The target was a bacterial DUF1492 domain-containing protein: MNAKTYLRQVEVLDHRIDSKIAILGNLKEMATKTTSVMSDVVVCRTRNNHSMEDVIVKIVDMQEQINRDIDRLVDLKREIMERIQAVPDQRLQSILELHYICGKTWEDIAAELGCTTSNVFKMHARALQEIEVPDFIENFQ

The starting binder was a nanobody: QVQLQESGGGLVQAGGSLRLSCAVSGIILSLYIMYWYRQAPGKQRELVAIISPAGSTYYADSAKGRFTISRDNTKNTVYLQMDNLKPEDTAVYYCNAERSIDDYWGQGTQVTVSS

Residues are numbered sequentially along each chain, without an antibody scheme. All structures and effects on binding were computed, reflecting a model's judgment of each interface rather than any measurement.

The site was a helical surface where the target's hydrophobic I21, L24, I66 and I70 lay among charged residues, including D18, K28, E29 and D71. The nanobody met it with all three CDRs and part of its framework. Each design was built on and compared with the best so far, the incumbent.

## Design 1: L31D, P53T and R99Q

Binder L31 (CDR1) rested on target V74, and P53 (CDR2) on target I70. R99 (CDR3) lay against target N67 and formed a salt bridge with D71. The design ranked lower. Its pose changed, and none of the new residues kept a steady contact. Losing two hydrophobic contacts and a charge pair together plausibly explained the decline.

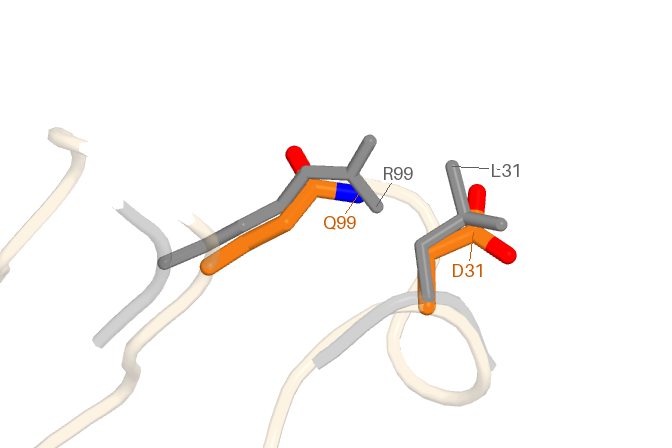
L31D and R99Q, with the old binder laid onto the new pose, old side chains gray and new ones orange; target residues, blue in close-ups, are too distant to appear. These views use one predicted model apiece and draw its polar contacts as dashes; only those that persist from model to model count as bonds in the text.

## Design 2: L31I, Y35K and R99L

Besides L31 and R99, this design replaced CDR1's Y35, whose ring lay against target L24 and K28. It ranked far lower, and the binder could not be placed reliably. Lysine may have been repelled by K28, and leucine could not pair with D71, but the individual costs were unresolved.

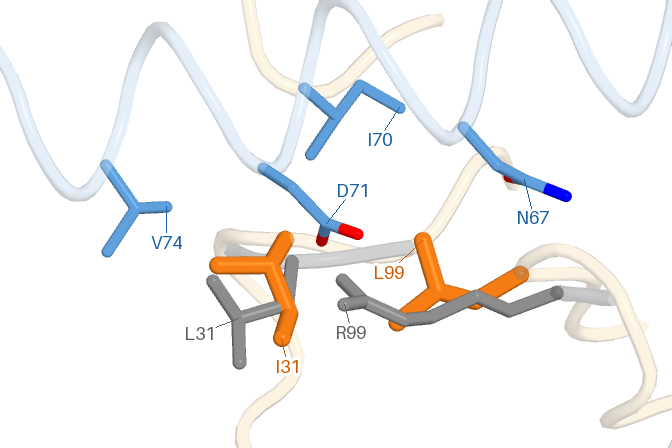
L31I and R99L, laid onto the incumbent's pose, with target N67, I70, D71 and V74.

## Design 3: Y58S

Binder Y58, in CDR2, covered target A22, G25, N26 and E29, hydrogen bonding to N26, E29 and the G25 backbone. Serine was predicted to be strongly deleterious, leaving the pose uncertain. It retained a hydroxyl but probably lacked the reach for those bonds and the breadth to cover the helix where glycine left room for a ring.

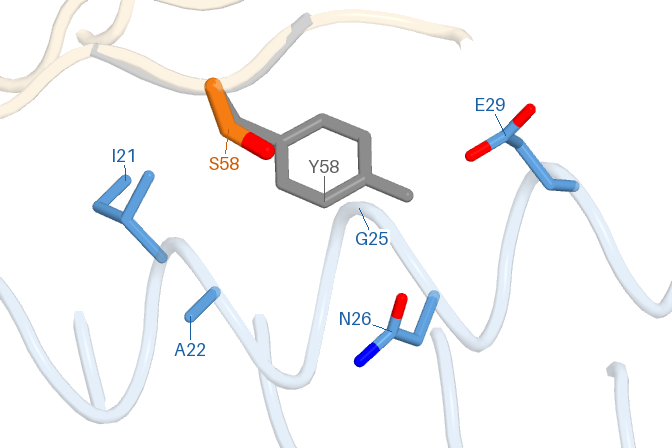
Y58S, laid onto the incumbent's pose, with target I21, A22, G25, N26 and E29.

## Design 4: Y35R

Here the binder's ring against target L24 and K28 was replaced on its own. Arginine was expected to hurt badly, and no dependable complex emerged. A flexible cation was probably a poor partner for a leucine and another positive charge.

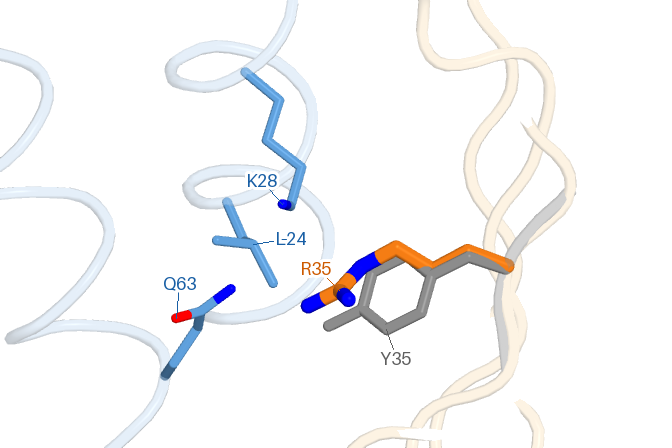
Y35R, laid onto the incumbent's pose, with target L24, K28 and Q63.

## Design 5: S30D, L31I and E98M

In CDR1, S30 had no steady contact and L31 touched target V74; in CDR3, E98 hydrogen bonded to target Q63. The combination ranked higher and became the incumbent. Binder D30 remained free, I31 met target I70, and M98 lay against Q63. Nonpolar packing may have suited this region better than a carboxylate that was costly to desolvate, although no single substitution could be credited.

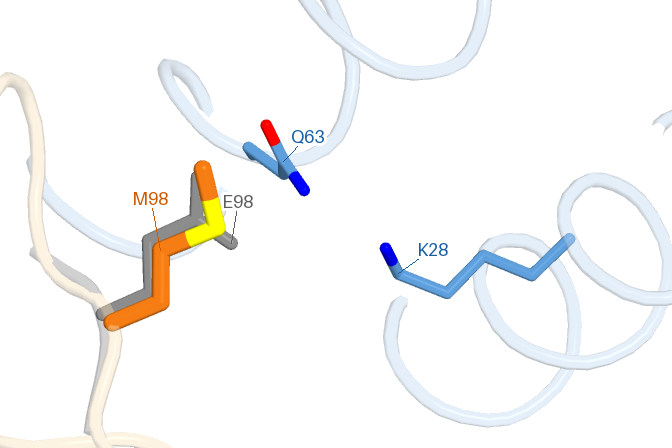
E98M with target K28 and Q63.

## Design 6: I31F, Y35H and R99D

In the new incumbent, binder I31 touched target I70, Y35 touched K28, and R99 paired with D71. Replacing all three was predicted to be highly deleterious, and the binding mode became uncertain. Aspartate would have faced D71 with a like charge, while the bulkier phenylalanine and more polar histidine may have added to the cost.

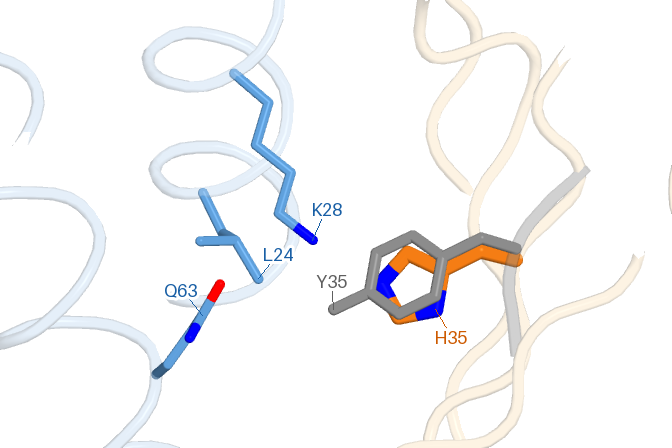
Y35H with target L24, K28 and Q63.

## Design 7: Y35F, R99S and S100G

Binder Y35 contacted target K28, R99 bridged to D71, and neighboring S100 grazed N67. This design ranked lower. F35 lay against target L24 and K28, whereas S99 and G100 only brushed N67. Since the ring still fitted, the missing salt bridge seemed the likelier cause.

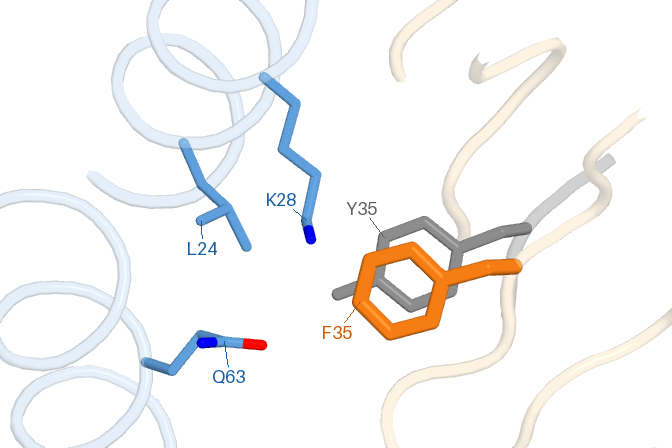
Y35F with target L24, K28 and Q63.

## Design 8: I33G, Y35K and Y59N

CDR1's I33 sat against target I21 and I66, Y35 met K28, and CDR2's Y59 skimmed E29. The substitutions were expected to hurt severely, with no credible placement of the binder. Glycine presumably uncovered a hydrophobic patch, and lysine again confronted K28, but their effects could not be separated.

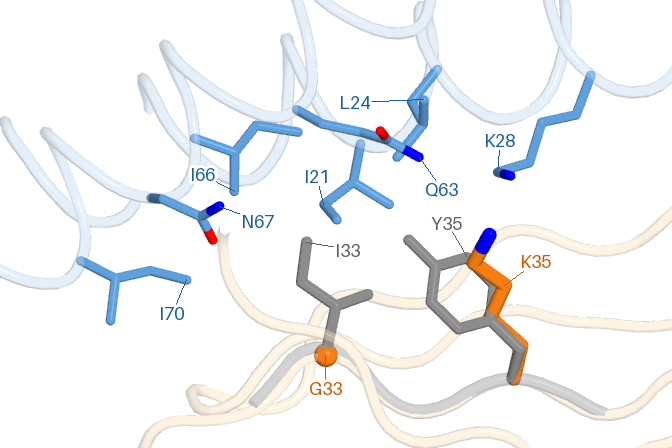
I33G and Y35K, laid onto the incumbent's pose, with target I21, L24, K28, Q63, I66, N67 and I70.

## Design 9: R99S

This design changed only the binder arginine paired with target D71. Serine was predicted to be deleterious. It made a backbone hydrogen bond with target N67; elsewhere, binder Y58 bonded to the target's N26 backbone and binder D61 paired with target K33. These gains apparently did not repay the lost bridge, which may also have accounted for design 7.

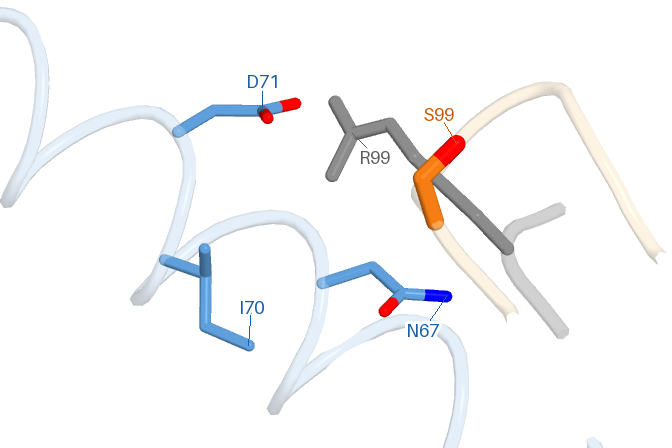
R99S with target N67, I70 and D71.

## Design 10: A54N

Binder A54, in CDR2, made only glancing contact with target D14. Asparagine was predicted to be beneficial, and this design became the incumbent. N54 hydrogen bonded to D14 and lay against target I17, while binder S56 gained contact with target I21. The longer amide side chain probably helped by reaching a carboxylate to which alanine's methyl could offer no bond.

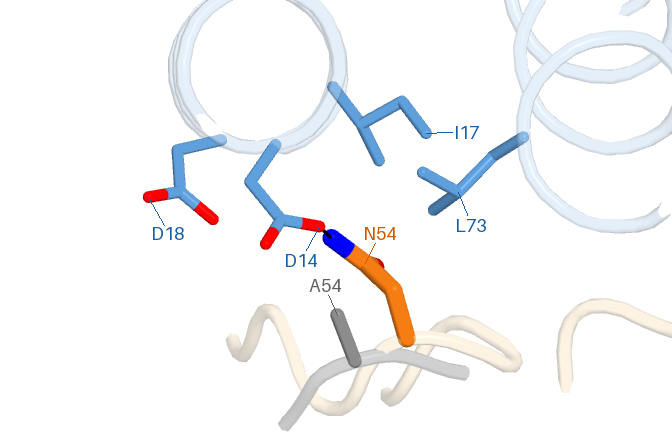
A54N with target D14, I17, D18 and L73.

## Design 11: P53S, N54G and M98E

Binder P53 rested on target I70, N54 engaged D14 and I17, and M98 touched Q63. The design ranked much lower and yielded no trustworthy pose. Serine and glycine may have loosened CDR2 while removing its contacts, and the restored glutamate's share was unknown.

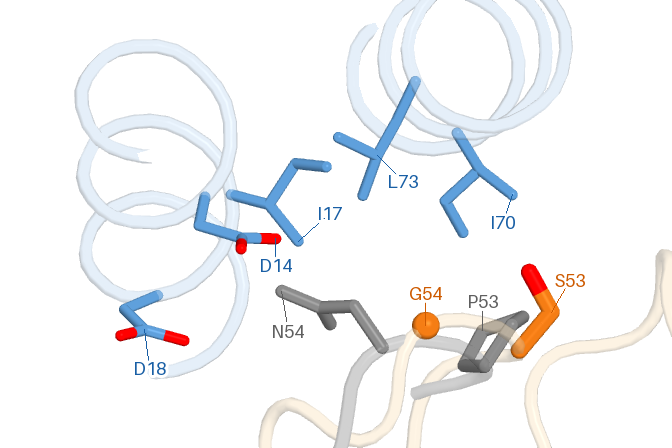
P53S and N54G with target D14, I17, D18, I70 and L73.

## Design 12: S56H

CDR2's S56 hydrogen bonded to target D18 and touched both D18 and I21. Histidine was predicted to be neutral, so the incumbent stayed. H56 bonded to the side chain and backbone of target D14 and lay against D14, I17 and D18. It appeared to trade serine's D18 bond and I21 contact for interactions of similar worth.

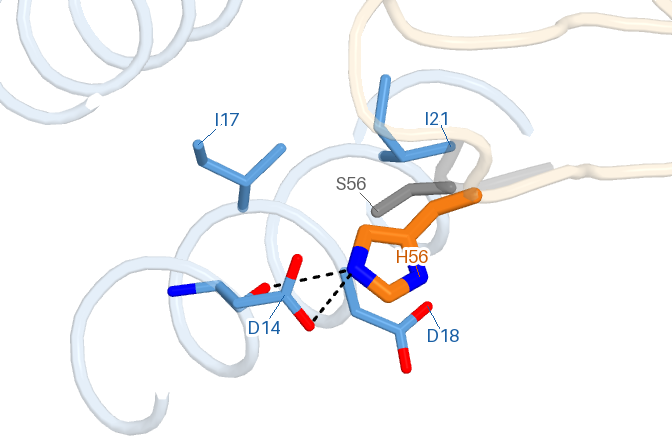
S56H with target D14, I17, D18 and I21.

## Design 13: T57N

Binder T57, also in CDR2, scarcely reached target I21. With asparagine the design ranked about level and was not carried forward. N57 was equally peripheral, which probably explained the indifference, although binder S56 picked up contact with target I17.

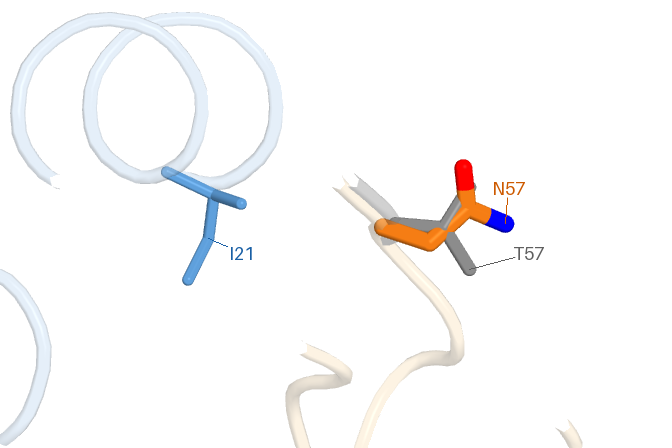
T57N with target I21.

## Design 14: S52I, T57V and M98E

CDR2's S52 sat against target I21, which T57 only grazed, and M98 met target Q63. Together the substitutions were expected to hurt greatly. Binder I52 touched target I17 and I21, V57 stayed marginal, and E98 lay against Q63. Binder Y58 gained contact with I21, while R99 lost its packing against target N67. These contacts did not readily explain so large a drop; crowding at position 52 or the returning charge at 98 may have contributed.

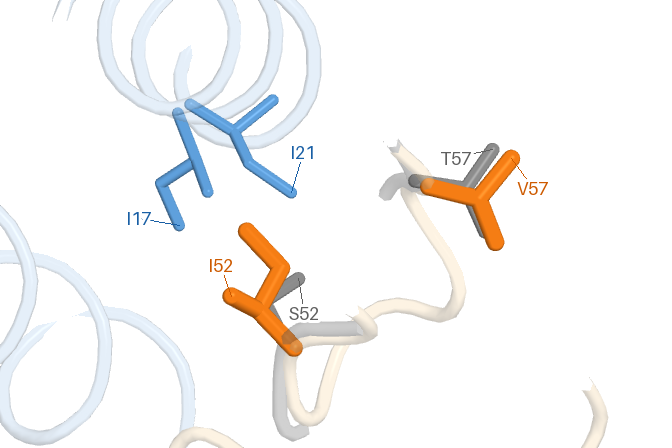
S52I and T57V with target I17 and I21.

## Design 15: S100A

The binder's S100 lay at the edge of the interface, brushing target N67. Alanine was expected neither to help nor to hurt, and the incumbent stood. A100 brushed the same residue, suggesting that the hydroxyl mattered little, while framework A60 lost its contact with target E29.

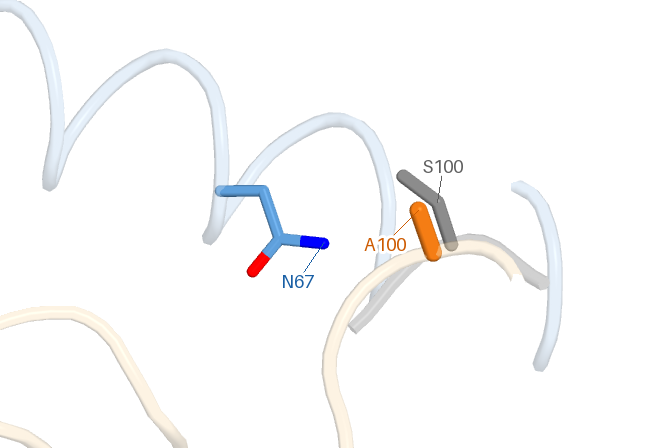
S100A with target N67.

## What the target favored

Design 10, carrying S30D, L31I, A54N and E98M, was the best overall. It ranked far higher than the start and had a confidently predicted interface.

Its sequence was: QVQLQESGGGLVQAGGSLRLSCAVSGIILDIYIMYWYRQAPGKQRELVAIISPNGSTYYADSAKGRFTISRDNTKNTVYLQMDNLKPEDTAVYYCNAMRSIDDYWGQGTQVTVSS

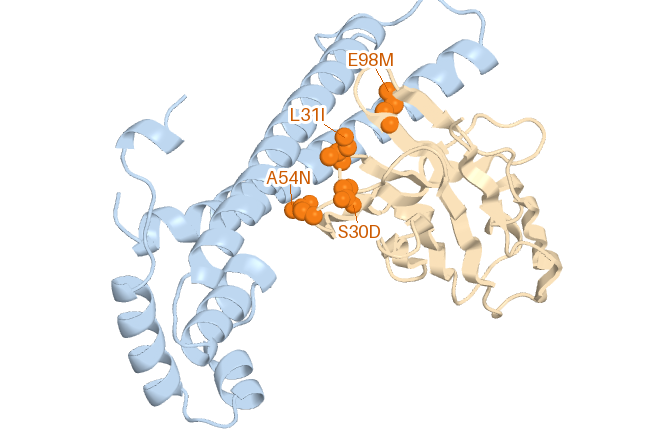
The final complex, with the target pale blue, the binder pale orange and the side chains that differ from the start as orange spheres.

The predictions favored a binder with tyrosine at 58 spanning target A22 to E29, an aromatic ring at 35 against target L24 and K28, and arginine at 99 paired with target D71. A small hydrogen bond donor at 54, facing target D14, improved on alanine.

Nonpolar binder residues I33, I50 and P53 covered target I66, I21, L24 and I70, while M98 met Q63. None was varied alone, so their value was less certain, as was that of I31, which was not among the final model's steady contacts. Binder positions 56, 57 and 100 tolerated the alternatives tried, without gain.

The predictions argued against a positive charge at 35, shrinking Y58 and giving up R99. Additional contacts, as with H56 and I52, did not in themselves raise a design's rank.